Reshaping a nanobody interface on a Haloechinothrix amidase

The surface covered by this nanobody was a mostly helical face of an amidase from Haloechinothrix. It combined a hydrophobic patch, a row of arginines and a glutamate beside a short loop. The structures and outcomes described here were all computed, and none was measured.

Target sequence, possibly a single domain: MSTLSELTCLVLGRPGPHASEEQLAGYFEKVATVHNRLAKEARTVTERETELALAGRIRDRAARLSASAMPVVASH

Starting nanobody: QVKLEESGGGLVQAGGSLRLSCAASGSISSIDAMGWFRQAPGKEREFVADIFLRSGKTYYADSVKGRFTIYRDNYKNTVYLQMNSLKPEDTAVYYCNAEIFLLFIEYWGQGTQVTVSS

The predicted pose of the binder on its target:
């Protein structure tokens, strides 16, 4: 499966509006991994740097989502 | 399209306090998180704090934990950063940020200067 085909599958299977923060974080880690591979396949320096920056931003967001998804005991 | 408008920066003595405000306008119903980054001269922009609007949960950089508090207005798409016990190393331009997670879109404010003198 090509990297672009993998990205297409991730977009088609993206989380719905009720996904937990932890589910969103897991999804973003997968998307960031695909963008890291697109950077390795890039044909220009500009393309590579764009993909790396996007992957880093998405992974940072995933990390914060994971931290904020701490269990809320007796939240209701 | 989202626009972010920061206010509240200024000059303050070490140990003092400031409150930054960021108002979001435009197509704001899709915003998932709002928060703050800062950039000091000659340094990279760094994360300060954000709030996830659906859950209300907050996250802070270690350097500001216990001194800074991020919170939102209940009825407006406005977030605040209460900055207490300010130190000279908190001197930076503070940028408001808003994110739409699944579109991988970020919006940035123009920044507001915070200067902490010793």
């Amino acid at each position: 499966m090509s990297t672009l085909s993998e990205l297409t599958c991730l977009v088609l299977g993206r989380p719905g509006p009720h996904a937990s923060e932890e589910q969103l974080a897991g999804y973003f880690e997968k998307v960031a991994t695909v963008h890291n591979r697109l950077a390795k396949e890039a044909r220009t320096v500009t393309e590579r740097e764009t993909e790396l920056a996007l992957a880093g931003r998405i992974r940072d967001r995933a990390a914060r989502l994971s931290a904020s998804a701490m269990p809320v005991v007796a939240s209701h | 399209q989202v626009k972010l408008e920061e206010s509240g920066g200024g000059l303050v003595q070490a140990g003092g306090s400031l409150r930054l405000s960021c108002a979001a306008s435009g197509s704001i119903s899709s915003i998932d998180a709002m928060g703050w980054f800062r950039q000091a001269p000659g340094k990279e922009r760094e994360f300060v704090a954000d709030i996830f609007l659906r859950s209300g949960k907050t996250y802070y950089a270690d350097s500001v934990k216990g001194r800074f508090t991020i919170y939102r207005d209940n009825y407006k798409n406005t977030v605040y950063l209460q900055m207490n016990s300010l130190k000279p190393e908190d001197t930076a331009v503070y940028y408001c940020n808003a994110e739409i997670f699944l579109l991988f879109i970020e919006y940035w404010g123009q920044g507001t200067q915070v200067t902490v003198s010793s």

Numbering ran sequentially along each chain, not by an antibody scheme. In the starting model, the binder's CDR3 covered target F28, V31 and I58, while its CDR2 lay near target P17, E21 and L65. Binder D50, E99 and E106 formed salt bridges with target R64, R61 and R57, respectively. Each mutant was compared with the baseline, the best design up to that point.

The first mutant was F52K+S55D+L102F. Binder F52 had rested against target R64 and L65, S55 had hydrogen-bonded to target E21, and L102 had touched target Y27 and F28. The predicted effect was strongly negative, and no reliable binding pose emerged. An aspartate near E21 could have been repelled, but the three mutations could not be judged separately.

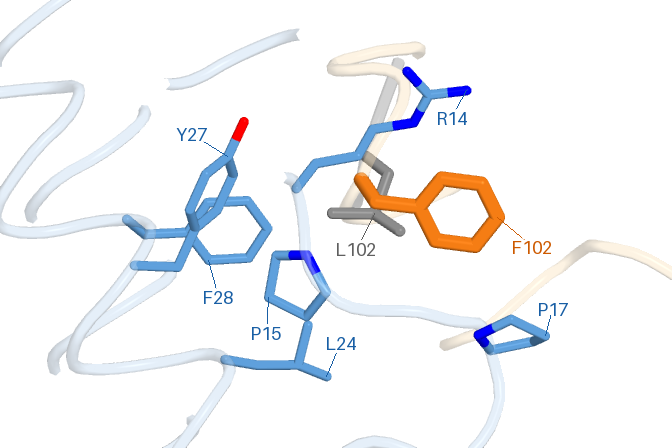
L102F near target Y27 and F28, with the old side chain in gray, the new one in orange and target residues in blue. These views use one predicted model apiece and draw its polar contacts as dashes; the description keeps to bonds found in a majority of the models.

R54I replaced a CDR2 arginine that hydrogen-bonded to the backbone of target P17 and A19. The mutant came out behind in the prediction, with its placement uncertain. Isoleucine has no side-chain donor for backbone carbonyls, which may explain the loss.

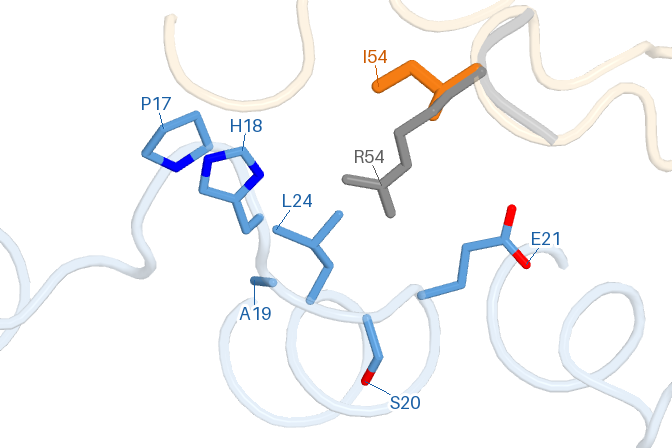
R54I, laid onto the baseline pose, beside target P17 and A19.

In F52Y+I105T+E106L, the residues replaced were the phenylalanine against target R64 and L65, an isoleucine without a consistent contact, and the glutamate paired with target R57. The modelled interaction got stronger. Y52 lay against target E21 and L65, T105 grazed R57, and L106 still leaned on R57 without the salt bridge. Tyrosine may have suited the partly polar surroundings, though no mutation could be credited alone. All three entered the baseline.

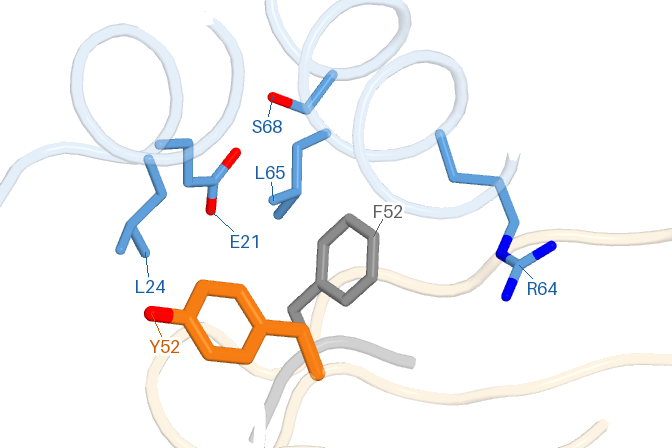
F52Y among target E21, R64 and L65.

R54G removed the side chain that reached the backbone of target P17 and A19. This was predicted to be harmful. Glycine made no lasting contact, and binder F101 lost target L65, although binder Y59 picked up target S68. As with isoleucine, the arginine's hold on the target loop was probably missed.

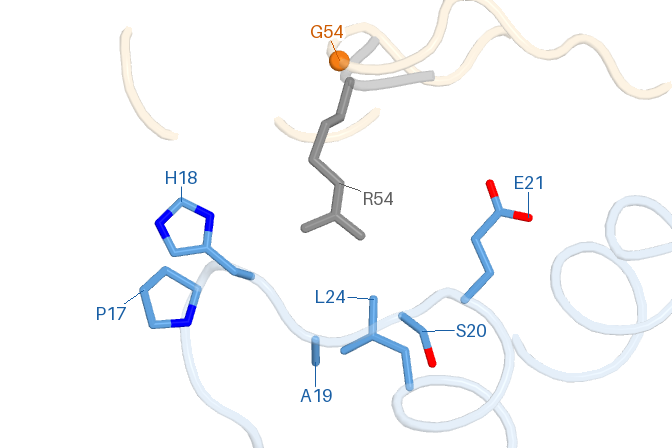
R54G beside the target segment from P17 to E21.

Y52H+L102I altered the tyrosine on target E21 and L65 and the leucine on target Y27 and F28. The result was a large predicted loss, without a dependable pose. A smaller, more polar ring and a side chain branched nearer the backbone could each have disturbed the fit.

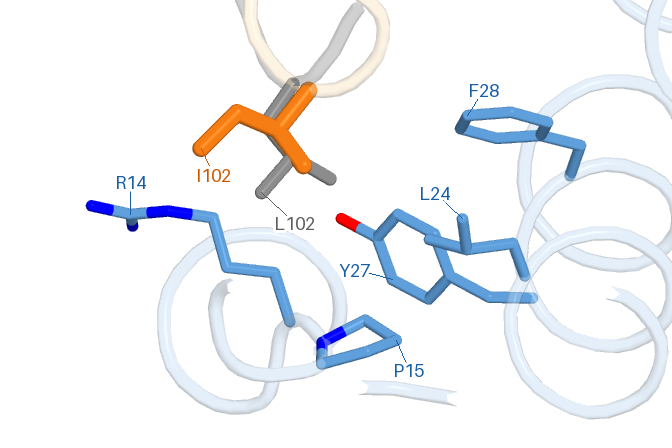
L102I near target L24, Y27 and F28.

S55R put a long, basic side chain in place of the serine hydrogen-bonded to target E21. The prediction was essentially unchanged, and the baseline stayed. The arginine lay against E21 without forming a salt bridge, and binder F101 lost target L65. Bringing opposite charges together was apparently not enough.

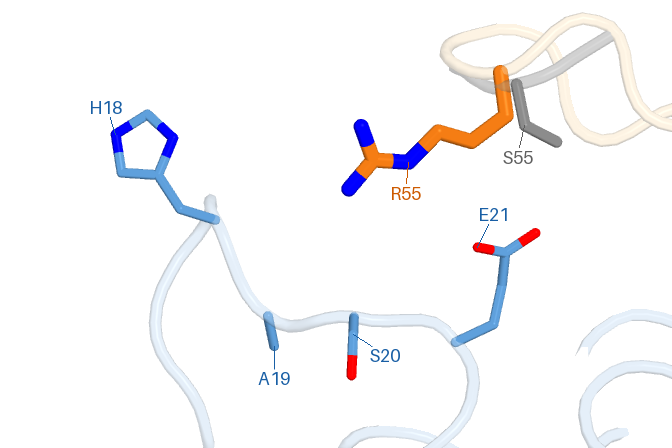
S55R near target A19 and E21.

L106Y exchanged the leucine resting on target R57 for an aromatic residue. It was predicted to be harmless but brought no gain, and was not kept. Tyrosine rested on the same arginine, suggesting that the position tolerated different shapes.

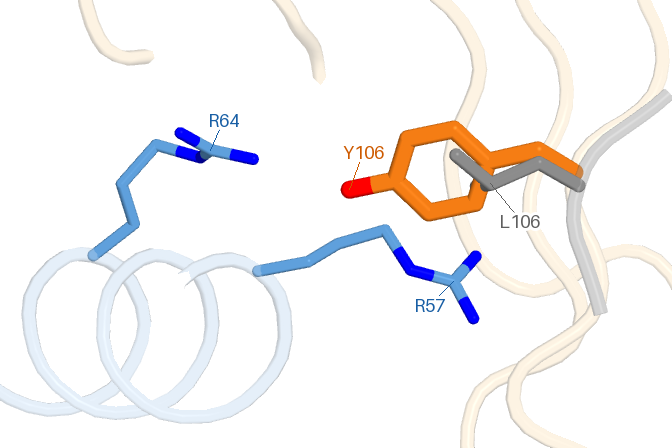
L106Y with target R57 and R64.

S55D+L106E placed acids where the binder had hydrogen-bonded to target E21 and leaned on target R57. The mutant fell far behind in the prediction and could not be placed with confidence. Glutamate at 106 had been accommodated in the starting design, so repulsion between D55 and E21 was the likelier cause, though it was not tested alone.

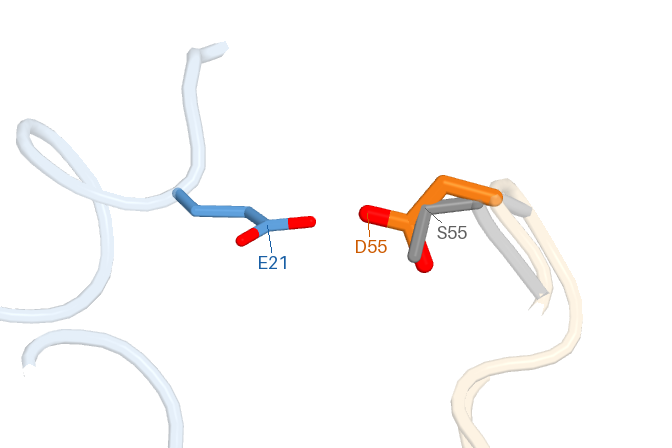
S55D, laid onto the baseline pose, next to target E21.

R54Y+L106R changed the arginine bonded to the target loop and the leucine on target R57. The modelled interaction got much weaker, and no trustworthy pose was found. Losing the loop hydrogen bonds and setting one arginine against another were both plausible costs.

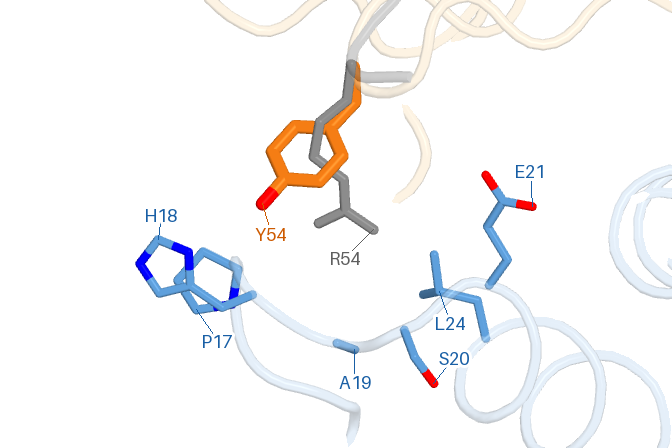
R54Y, laid onto the baseline pose, near target P17 and A19.

F104I replaced a CDR3 ring that covered target F28, V31 and I58 while its backbone hydrogen-bonded to target R57. The predicted effect was negative. Isoleucine kept the hydrogen bond and I58 but lost F28 and V31, and binder L102 also lost F28. The smaller side chain seemed unable to span the hydrophobic patch.

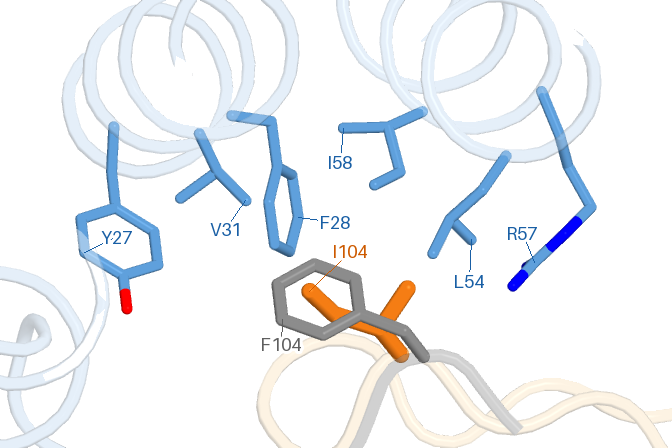
F104I among target F28, V31, R57 and I58.

F104E put a carboxylate in place of the same ring on target F28, V31 and I58. It was predicted to be very harmful, leaving no convincing pose. Despite the nearby target R57, the site apparently called for a broad nonpolar group, and burying a charge there would be costly.

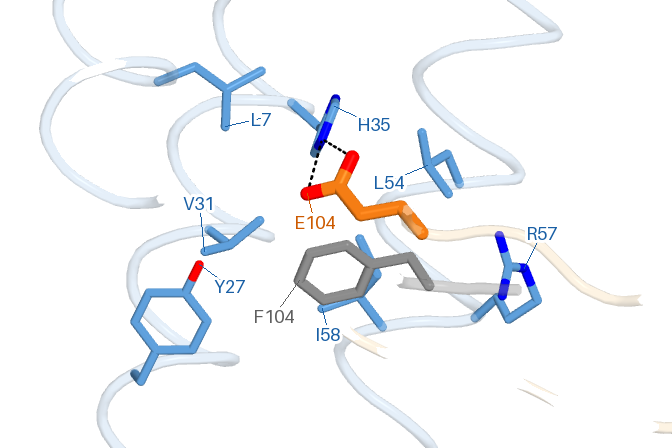
F104E near target V31, R57 and I58.

S55R+L103F changed the serine bonded to target E21 and a leucine with no regular target contact. The pair came out ahead in the prediction and joined the baseline. The pose shifted, and R55 now formed a salt bridge with E21 and hydrogen bonds to the backbone of target H18 and A19. F103 only brushed target V11.

Elsewhere, binder K57 gained a hydrogen bond to the backbone of target L65, and binder E99 a salt bridge with target R57. Binder R54 settled against target P17 and gave up its bond to A19, while binder F101 and L102 lost target L65 and Y27, respectively. Since S55R alone had been neutral, L103F probably mattered, perhaps by favoring a pose in which R55 could engage.

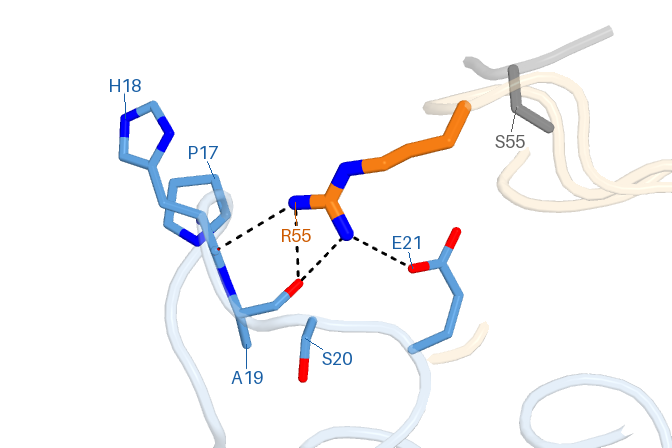
S55R with target H18, A19 and E21.

L106E, now on its own, restored the original glutamate in place of the leucine on target R57. This gave a predicted gain and was carried forward. E106 kept the contact and recovered the salt bridge, so charge pairing likely added something leucine could not. The result also pointed more firmly to S55D in the earlier S55D+L106E loss, although the baseline had since changed.

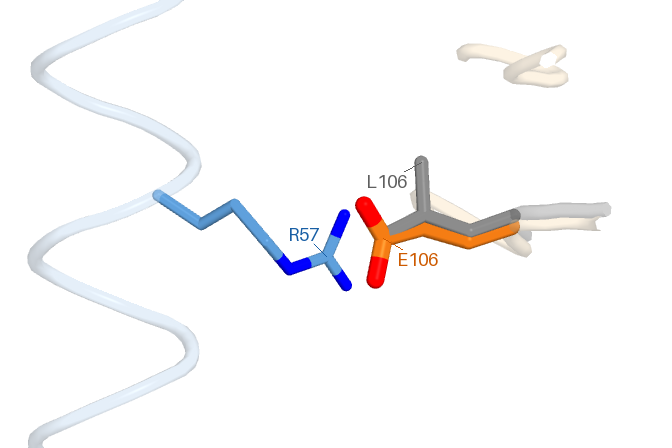
L106E beside target R57.

A33D+R54G+F103L altered three binder residues: a CDR1 alanine that grazed target R61, the arginine against target P17 and the phenylalanine that brushed target V11. The predicted effect was strongly negative, with no credible pose. R54G had been unfavorable before and F103L undid part of a favorable pair, but the share of each mutation was unknown.

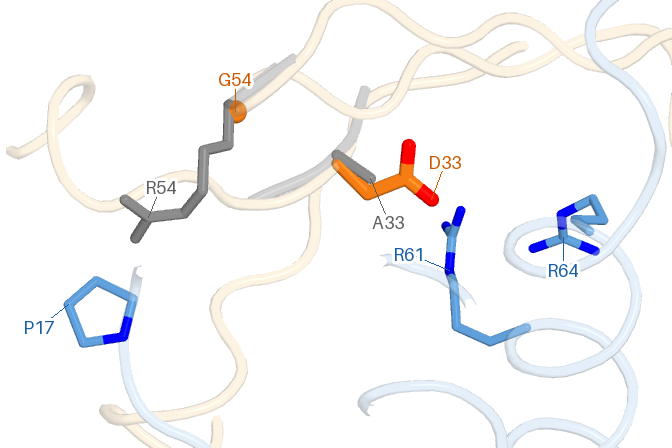
A33D and R54G, laid onto the baseline pose, with target P17, R61 and R64.

L102F enlarged a leucine that, in this baseline, lay against target R14. The modelled interaction became much weaker. Yet the ring touched target R14, P15, L24, Y27 and F28, and binder F104 gained target L54. Meanwhile, binder K57 stopped resting on target L65, and binder E99 lost its salt bridge with target R57. The ring may have won local contacts at the expense of the wider fit.

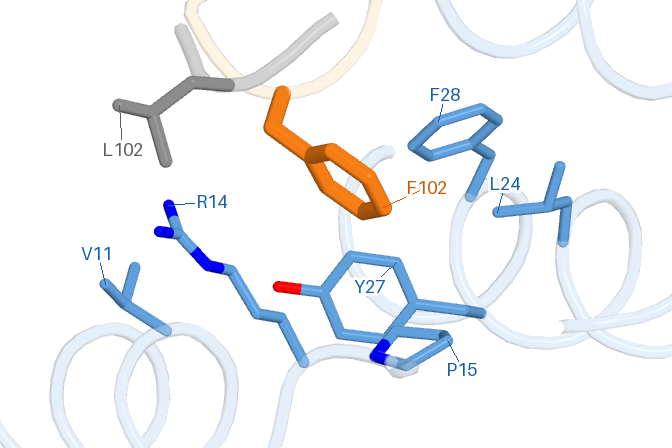
L102F among target R14, P15, L24, Y27 and F28.

A33D+D50Q changed the alanine near target R61 and the aspartate that formed salt bridges with target R61 and R64. A large predicted loss followed. D33 paired with R61, while Q50 hydrogen-bonded to both arginines. Binder Y52, Y59 and F104 gained contacts, but Y52 and K57 slipped off target L65, and binder R55 lost its bond to target A19. The relocated charge may have been a poor substitute for one that reached both arginines, though neither mutation was isolated.

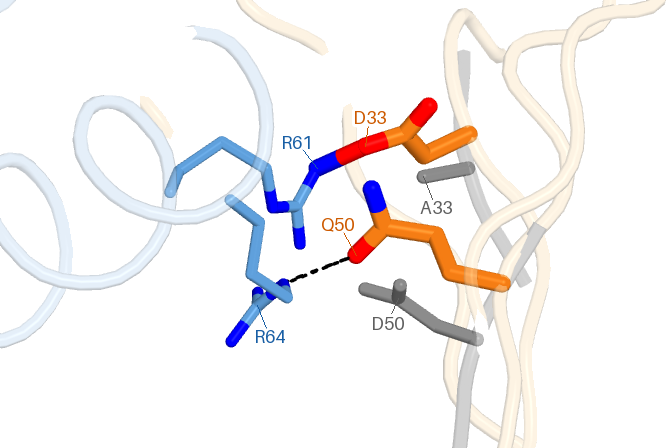
A33D and D50Q with target R61 and R64.

R54I+K57W replaced the binder arginine on target P17 and the binder lysine that lay on target L65 and hydrogen-bonded to the backbone of L65 and A67. The mutant came out behind in the prediction. In a shifted pose, I54 made only slight contact with P17, while W57 spread over target S20, E21, L24 and L65. Binder Y59 gained a hydrogen bond to E21, but binder R55 lost its salt bridge there. The new nonpolar contacts apparently did not repay the polar ones given up.

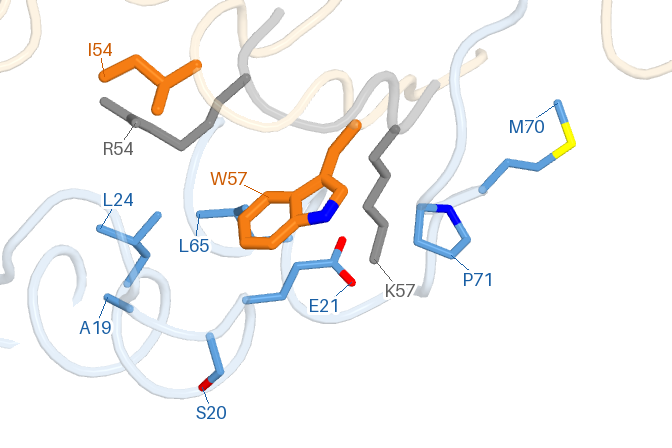
R54I and K57W with target S20, E21, L24 and L65.

D50H+R54N+F101I changed the aspartate paired with target R61 and R64, the arginine on target P17, and the ring against target L24, F28 and R61. The combination was predicted to be severely harmful, and its pose was unresolved. It removed an acid, a long basic side chain and an aromatic ring at once, so no single cause could be assigned.

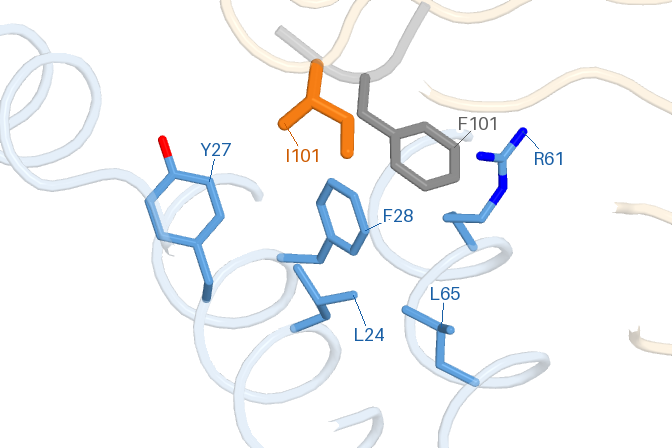
F101I near target L24, F28 and R61.

The best design overall was therefore the baseline reached with L106E. It differed from the start by F52Y+S55R+L103F+I105T, came out far ahead of it in the prediction, and had a confidently modelled interface.

Best design: QVKLEESGGGLVQAGGSLRLSCAASGSISSIDAMGWFRQAPGKEREFVADIYLRRGKTYYADSVKGRFTIYRDNYKNTVYLQMNSLKPEDTAVYYCNAEIFLFFTEYWGQGTQVTVSS

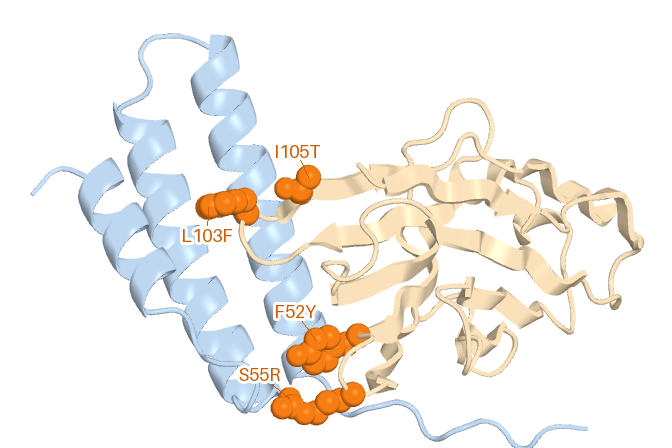
The final complex, with the target in pale blue, the binder in pale orange and side chains that differ from the start as orange spheres.

Taken together, the predictions favored a binder that covered the target's hydrophobic patch and matched the charges around it. Phenylalanine at binder 104 suited target F28 and I58, supported by binder F101 on target L24, F28 and R61. Acids at binder 50, 99 and 106 met target R57, R61 and R64, with binder F47 and Y59 also resting on R64. Near the target loop and E21, the predictions favored arginine at binder 54 and, together with F103, at 55. Binder Y52 and K57 covered target L65, though their individual contributions were not isolated.

They disfavored a smaller or charged residue at binder 104, phenylalanine in place of leucine at 102, and replacement of R54. Aspartate at 55, arginine at 106 and loss of D50 also appeared best avoided, on evidence from combined mutations only. Extra contacts did not ensure a predicted gain, especially when existing salt bridges were lost along the way.